# Fitting a minibinder to an acyl carrier protein

How can one binder surface accommodate both greasy and charged side chains? The site on this acyl carrier protein from Nonomuraea is largely helical, with leucines and alanines beside arginines and acids. Burying the nonpolar groups is favorable, but a charge stripped of water needs a partner.

Target sequence: MRDADPADVDRHVTDIWNTVLAVGPGEADATFGELGGTALAALRMAAQIEDRLGVAIAPVTLLHDGTLGALLGRVRAEHAGRCGP

Starting binder, 94 residues: SIEVEAFKENGVKFRVLSIGALTVVVLETSSGSRYFYIGIDWEKAGLESSKEELKKNFEKILDVIGVSEEERKALRKALEFLIKNPEADAIVHQ

Predicted starting complex, target first:
């Protein structure tokens, strides 16, 4: 119901990342690949991000970019574009 | 005999469809956006299938899913790519 603001965007993306990749507290800097991310995991994340935030990201970018920080940056940029005029 | 498993994870609907060595996973958001994954078990394929049989089974799976013309076109290209590049991953988003 409520539109996600920027803090909620980061929270949702981080939750999805941690949940799909089964991230523990000591693994905050690990890459997608280091956490055992597969093509299917990338699809699960992209679908959940789109479902919660209305933002489409290409799943293949998760396989190449590699970090939560990179993902956050990409989702923030796409989400900000949806808030245009 | 297509095997079908369906479930929901965090608001996203999954259908896993298999026949022989071929598996297709469909993820559908609440808004109706679809993501497709195509997997081939190449060990099993070597025991069972010509390339033509894989393509025939793929079309059967797509008929069960119910795909648009645009989805089917993209998915056919992805299957061709995967057959030519067995170590690759094949993902389609529509």
């Amino acid at each position: 119901m409520r539109d996600a603001d920027p803090a909620d965007v980061d929270r949702h993306v981080t939750d999805i990342w941690n949940t799909v990749l089964a991230v523990g507290p000591g693994e905050a800097d690990a890459t997608f690949g280091e956490l055992g991310g597969t093509a299917l995991a990338a699809l699960r994340m992209a679908a959940q991000i789109e479902d919660r935030l209305g933002v489409a990201i290409a799943p293949v970018t998760l396989l190449h970019d590699g970090t939560l920080g990179a993902l956050l940056g990409r989702v923030r940029a796409e989400h900000a574009g949806r808030c245009g005029p | 005999s297509i095997e079908v498993e369906a479930f929901k994870e965090n608001g996203v609907k999954f259908r896993v469809l298999s026949i022989g060595a071929l598996t297709v996973v469909v993820l559908e958001t609440s808004s109706g956006s679809r993501y497709f994954y195509i997997g081939i078990d190449w060990e099993k394929a070597g025991l069972e299938s010509s390339k033509e049989e894989l393509k025939k089974n793929f079309e059967k799976i797509l008929d069960v899913i119910g795909v648009s013309e645009e989805e089917r076109k993209a998915l056919r290209k992805a299957l061709e790519f995967l057959i030519k590049n067995p170590e690759a991953d094949a993902i389609v988003h529509q």

All structures and binding outcomes here are computer predictions, not measurements. Each round alters the best design so far, called the parent. Replacements are always in the binder, and the residues they contact belong to the target.

## Round 1

T29 in strand 3 rests against A47, E50 and D51. Loop residue S31 grazes E50 and D51, and F36 in strand 4 grazes L43. Which way does binding move with T29N, S31N and F36V?

Prediction: Sharply downward. No reliable binding arrangement emerges. Asparagine may fit poorly where branched threonine sat, but any of the three replacements could be responsible.

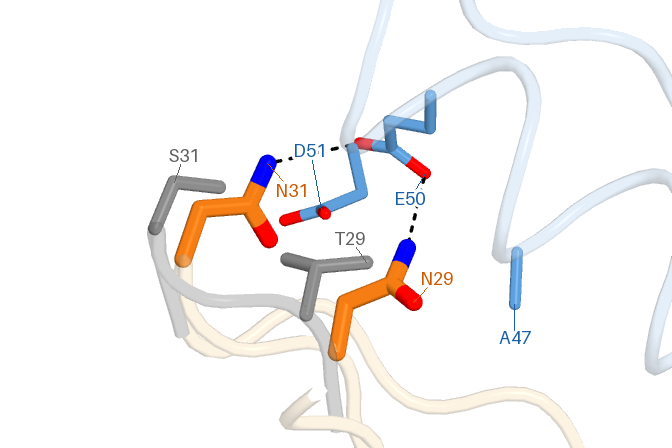
T29N and S31N near target A47, E50 and D51, with old side chains gray, new ones orange and target residues blue. Only one of the repeated predictions is pictured each time, with dashes for its possible hydrogen bonds; the text follows the consensus of the predictions, so the two can differ.

## Round 2

F14 in strand 2 lies against R44. Would F14W be a gain or a loss for binding?

Prediction: A gain. Tryptophan keeps the R44 contact and also reaches L40. Its larger ring probably covers more nonpolar surface while offering a broad face to the arginine. F14W is carried forward.

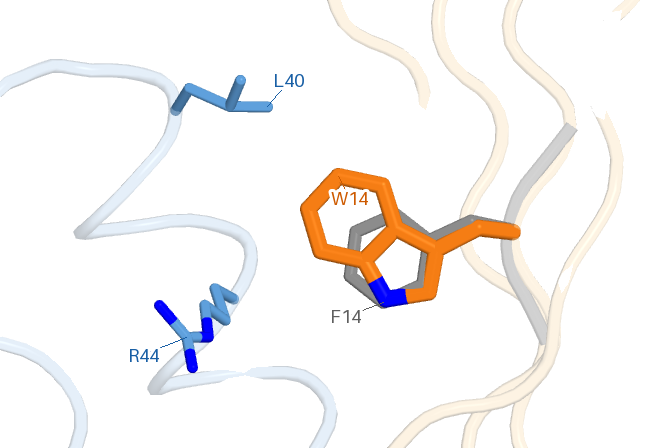
F14W with target L40 and R44.

## Round 3

Y35 in strand 4 nestles among L43, A46, A47, E50 and P59, hydrogen bonding to E50 and the A46 backbone. Could Y35R give a tighter hold?

Prediction: No, a far looser hold. The model cannot place this variant with confidence. Arginine could in principle pair with E50, but it likely makes a poor substitute for a ring on this mostly nonpolar patch.

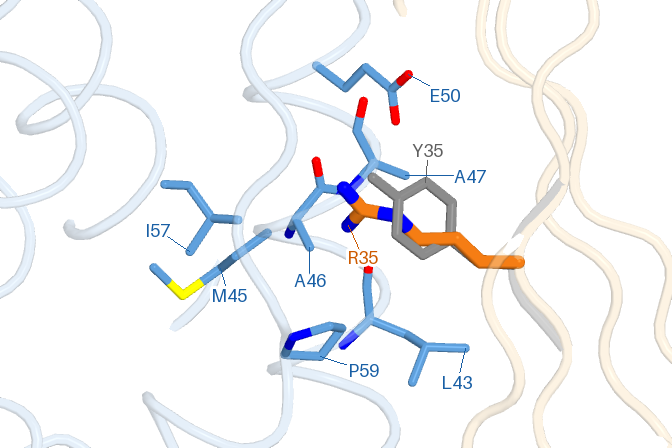
Y35R laid onto the parent's pose, with target L43, A46, A47, E50 and P59.

## Round 4

W14 covers L40 and R44, L27 in strand 3 meets R44 and A47, and Y35 occupies the patch beside E50. Do W14F, L27F and Y35L together make a stronger binder, a weaker one or no change?

Prediction: A much weaker binder, with no dependable pose. Reverting W14 undoes the previous gain, leucine lacks tyrosine's hydroxyl, and F27 may crowd the helix. Their separate effects are unknown.

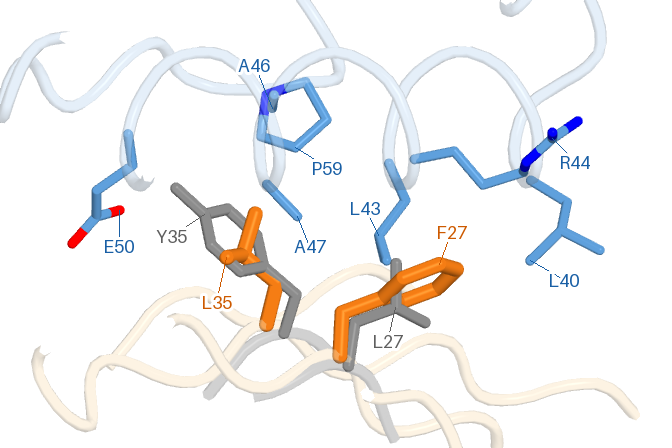
Y35L and L27F with target L43, R44, A47, E50 and P59.

## Round 5

E9 in strand 1 forms a salt bridge with R44. In which direction does E9D shift binding?

Prediction: No clear shift. Aspartate still bridges to R44, suggesting that a shorter acid can reach. The parent keeps E9.

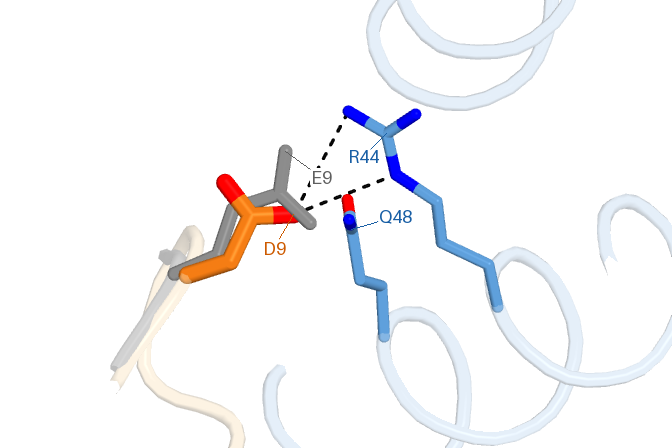
E9D with target R44 and Q48.

## Round 6

N10, in a loop, only brushes Q48 and D51. Is N10D a gain or a loss?

Prediction: A gain. D10 settles against Q48 and forms a salt bridge with R52, although the binder's Y35 loses its hydrogen bond to the A46 backbone. Adding a complementary charge with little change in shape probably explains the benefit. N10D joins the parent.

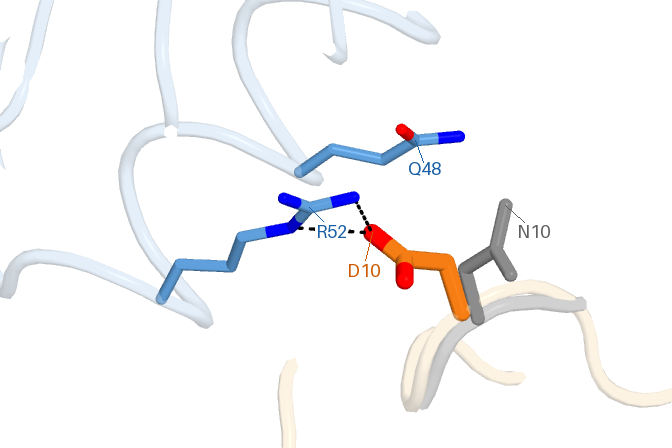
N10D with target Q48 and R52.

## Round 7

K56 in the binder's second helix has no lasting contact with the target. Could K56E tighten the hold?

Prediction: No, the hold stays similar. Glutamate makes no steady contact either, so the charge reversal seems too remote to matter. It is not kept.

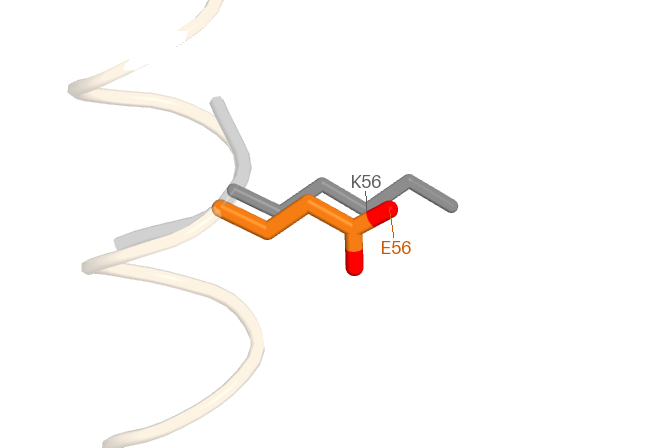
K56E, with no target residue close enough to draw.

## Round 8

V25 in strand 3 touches L40, while the binder's G66, in a loop, and A78, in helix 3, have no steady target contacts. Sort the combination V25D, G66N and A78T: stronger, weaker or unchanged?

Prediction: Stronger. D25 still touches L40, and N66 and T78 remain off the interface. Elsewhere, the binder's E9 gains a hydrogen bond to Q48 and its D89 reaches L63. An acid against leucine is no obvious improvement, so a subtle repositioning may be involved. All three are carried forward, with no way to assign individual credit.

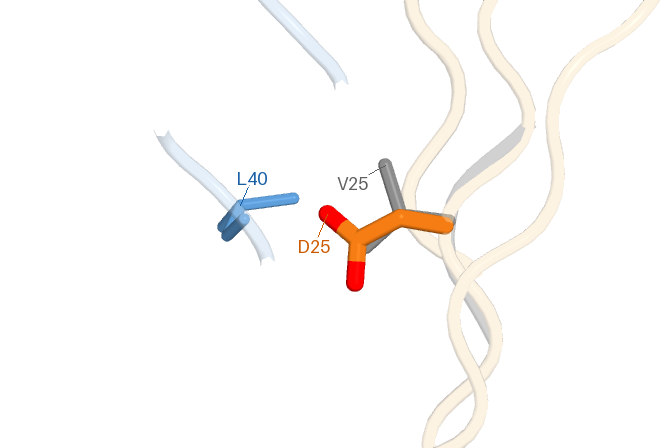
V25D with target L40.

## Round 9

Loop residue S31 now just skims D51. Does S31L move binding up or down?

Prediction: Neither, to any clear degree. Leucine only skims E50 and G54, apparently finding little to bury at this edge. S31 stays.

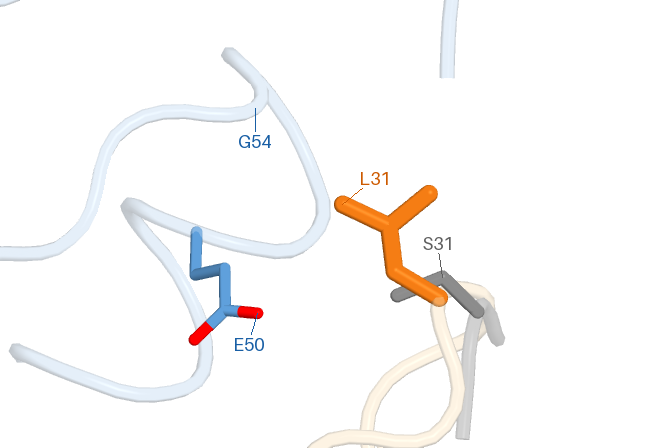
S31L with target E50 and G54.

## Round 10

D10 touches Q48 and pairs with R52, Y35 packs against its patch and bonds to E50, and loop residue D89 contacts A39 and L63. Would D10L, Y35Q and D89W be a gain or a loss?

Prediction: A large loss. No convincing complex forms in the model. Removing both the R52 charge partner and the ring at 35 is a plausible cause, and bulky W89 may contribute.

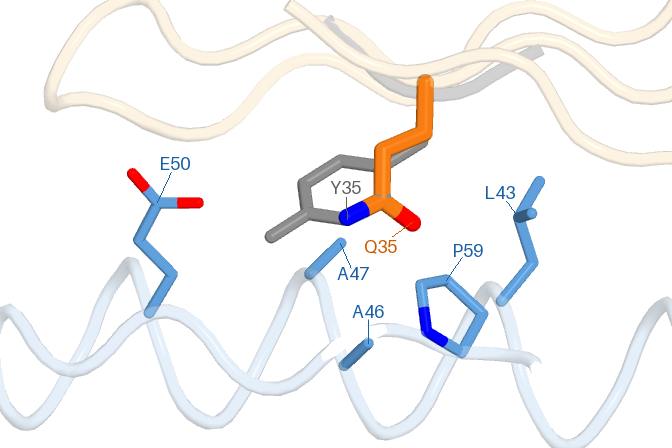
Y35Q laid onto the parent's pose, with target L43, A46, A47, E50 and P59.

## Round 11

E9 now bonds to Q48 as well as bridging to R44. Could E9D give this parent a tighter hold?

Prediction: No, the hold is again similar. Aspartate preserves both interactions and also packs against R44, so either acid appears adequate. E9 remains.

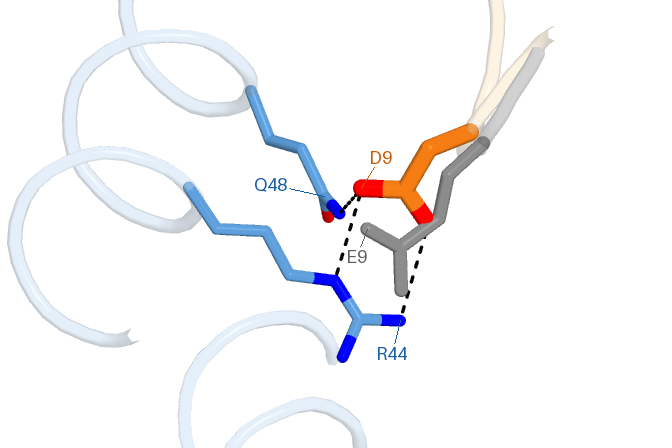
E9D with target R44 and Q48.

## Round 12

W14 lies over L40 and R44, Y35 bonds to E50 from its nonpolar patch, and D89 meets A39 and L63. Is a binder with W14Y, Y35W and D89H stronger, weaker or unchanged?

Prediction: Much weaker, and its placement is uncertain. Positions 14 and 35 both stay aromatic, so ring size and hydrogen bonding geometry may matter, though H89 could also be to blame.

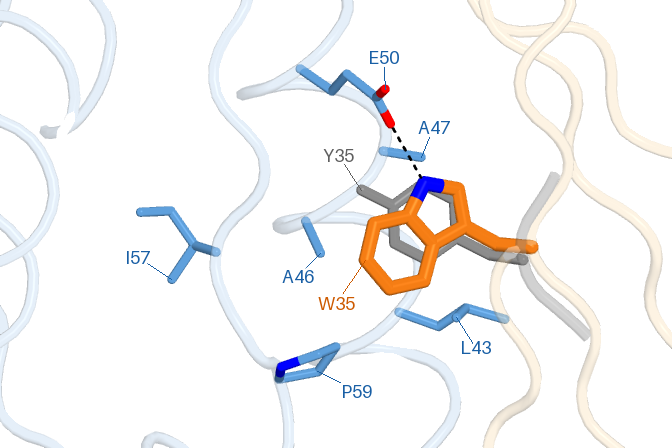
Y35W with target L43, A46, A47, E50 and P59.

## Round 13

E9 engages R44 and Q48. Which way does E9T take binding?

Prediction: Steeply downward. Threonine hydrogen bonds to R44, but the salt bridge and the Q48 bond are gone. Since aspartate is tolerated, a short neutral group seems unable to do an acid's job here.

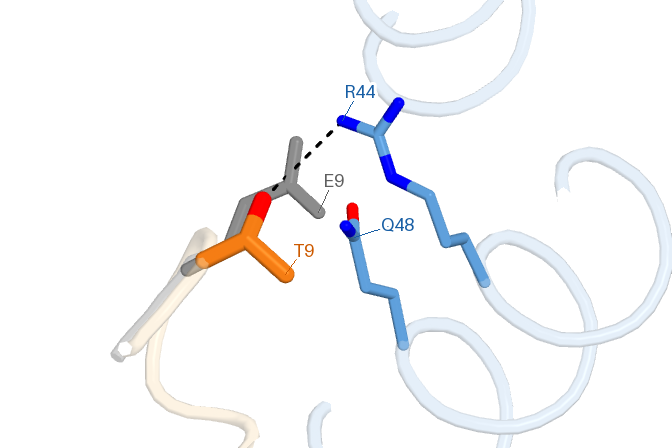
E9T with target R44 and Q48.

## Round 14

With E9 still paired to R44 and bonded to Q48, would E9Y be a gain or a loss?

Prediction: A large loss. Tyrosine makes only glancing contact with either residue, and the binder's D10 stops packing against Q48. Added bulk apparently cannot compensate for the missing charge.

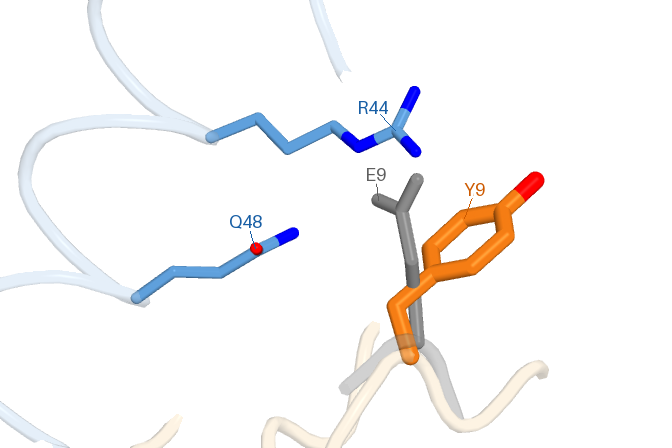
E9Y with target R44 and Q48.

## Round 15

V12 in strand 2 sits against A47, Q48 and D51. D89 touches A39 and L63, and I91 in strand 5 touches L43 and P59. Could V12M, D89E and I91V tighten the hold?

Prediction: No, it loosens greatly. M12 keeps the same neighbors, E89 leaves L63 but bonds to the A39 backbone, and V91 adds A39. The binder's E9 gains packing with R44, while its L27 loses R44 and its T29 loses E50. The sheet may sit less snugly, but these mixed changes do not readily explain so large a drop.

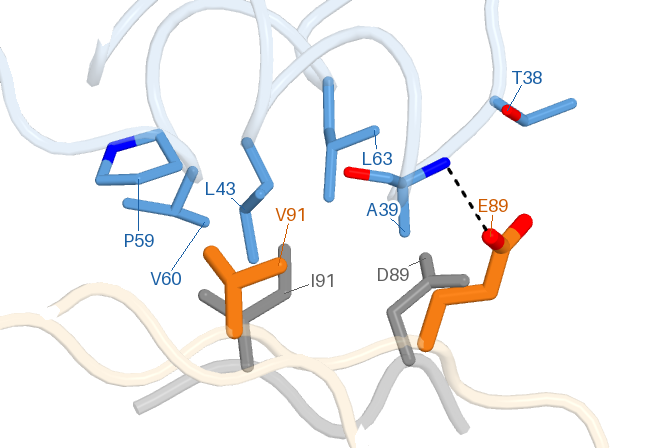
I91V and D89E with target A39, L43, P59 and L63.

## Round 16

E9 engages R44 and Q48, D25 touches L40, and D89 touches A39 and L63. Which bin fits E9Q, D25N and D89R: stronger, weaker or no change?

Prediction: Weaker, by a wide margin, with no trustworthy pose. Three acids disappear and a positive charge arrives. Losing the R44 salt bridge is a likely contributor, given rounds 13 and 14.

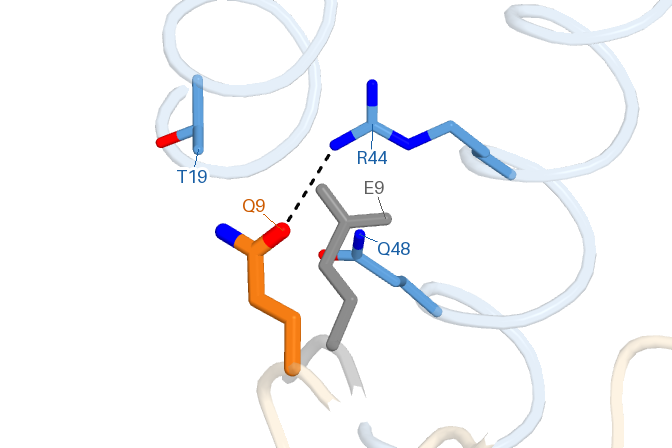
E9Q with target R44 and Q48.

## Round 17

E9 and W14 both contact R44 and reach Q48 and L40 respectively, while V12 meets A47, Q48 and D51. How does binding respond to E9K, V12N and W14Y?

Prediction: It deteriorates badly, leaving no well-defined complex. Lysine would be expected to repel R44, and the other replacements reduce nonpolar surface, so several penalties may combine.

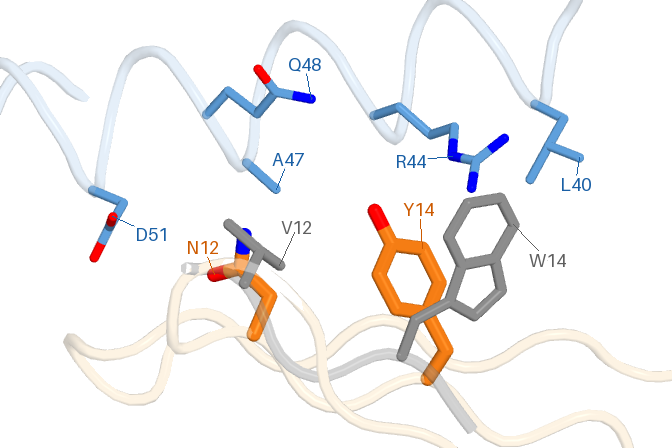
V12N and W14Y with target L40, R44, A47, Q48 and D51.

## Round 18

D10 touches Q48 and bridges to R52, S33 in strand 4 hydrogen bonds to E50, and D89 meets A39 and L63. Are D10A, S33K and D89Y a gain or a loss?

Prediction: A heavy loss. K33 forms a salt bridge with E50 and Y89 keeps the same neighbors, while A10 retains Q48 but gives up R52. That lost pairing may contribute, and a new salt bridge clearly does not guarantee a better prediction.

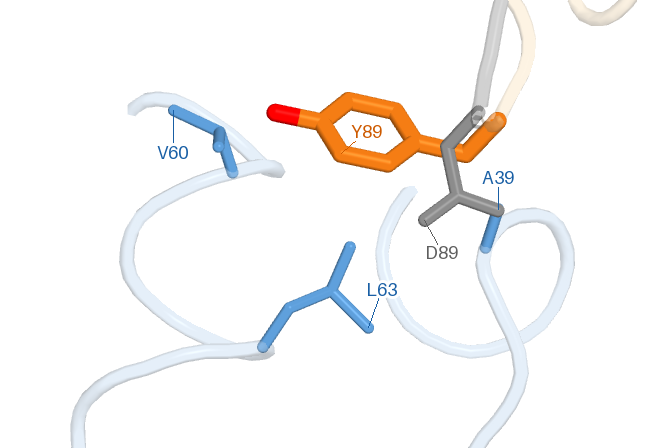
D89Y with target A39, V60 and L63.

## Round 19

L27 lies against L43, R44 and A47, F36 brushes L43, and I91 contacts L43 and P59. Could L27E, F36L and I91V give a tighter hold?

Prediction: No, a far looser one, and the model finds no secure placement. Burying glutamate beside L43 and A47 is probably costly even with R44 nearby, although the two smaller side chains may also weaken packing.

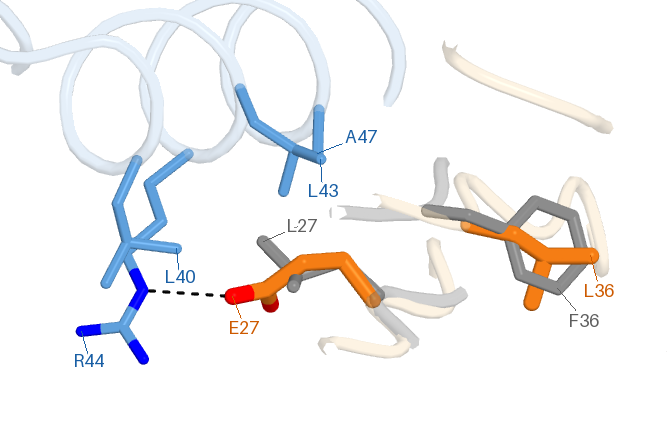
L27E and F36L with target L40, L43, R44 and A47.

## What this target wants

The best design comes from round 8 and carries N10D, F14W, V25D, G66N and A78T. It is predicted to bind far better than the starting design, with a confidently modelled interface.

Final sequence: SIEVEAFKEDGVKWRVLSIGALTVDVLETSSGSRYFYIGIDWEKAGLESSKEELKKNFEKILDVINVSEEERKALRKTLEFLIKNPEADAIVHQ

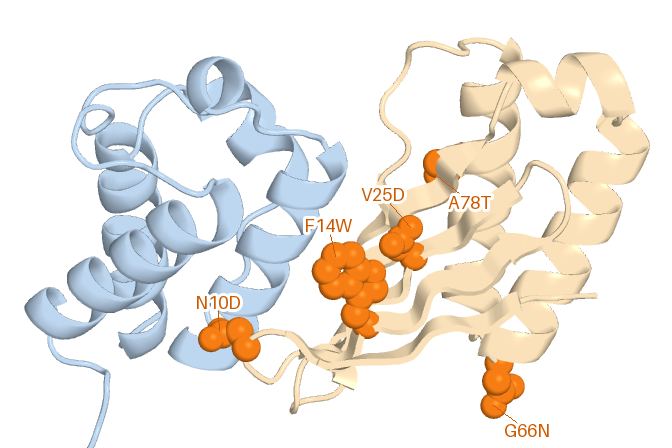
The final complex, with the target pale blue, the binder pale orange and side chains that differ from the start as orange spheres.

The predictions favor a sheet with a nonpolar center and well-placed acids at its edge. Binder position 9 needs glutamate or aspartate for target R44, position 10 benefits from aspartate facing R52, and tryptophan at 14 spans L40 and R44. Tyrosine at 35 combines packing around L43, A46, A47 and P59 with a hydrogen bond to E50. Every variant replacing it fares far worse, though only arginine is tested alone.

The binder's V12, L27, T29, Y37 and I91 supply further packing, D25 and D89 touch L40 and the A39 and L63 pair respectively, and S30 and S33 hydrogen bond to D51 and E50. None is varied alone, so their individual requirements remain uncertain.

The predictions argue against removing the acids at 9 and 10, shrinking the ring at 14, or putting charge into the nonpolar center. Leucine at 31 and glutamate at 56 offer no predicted advantage.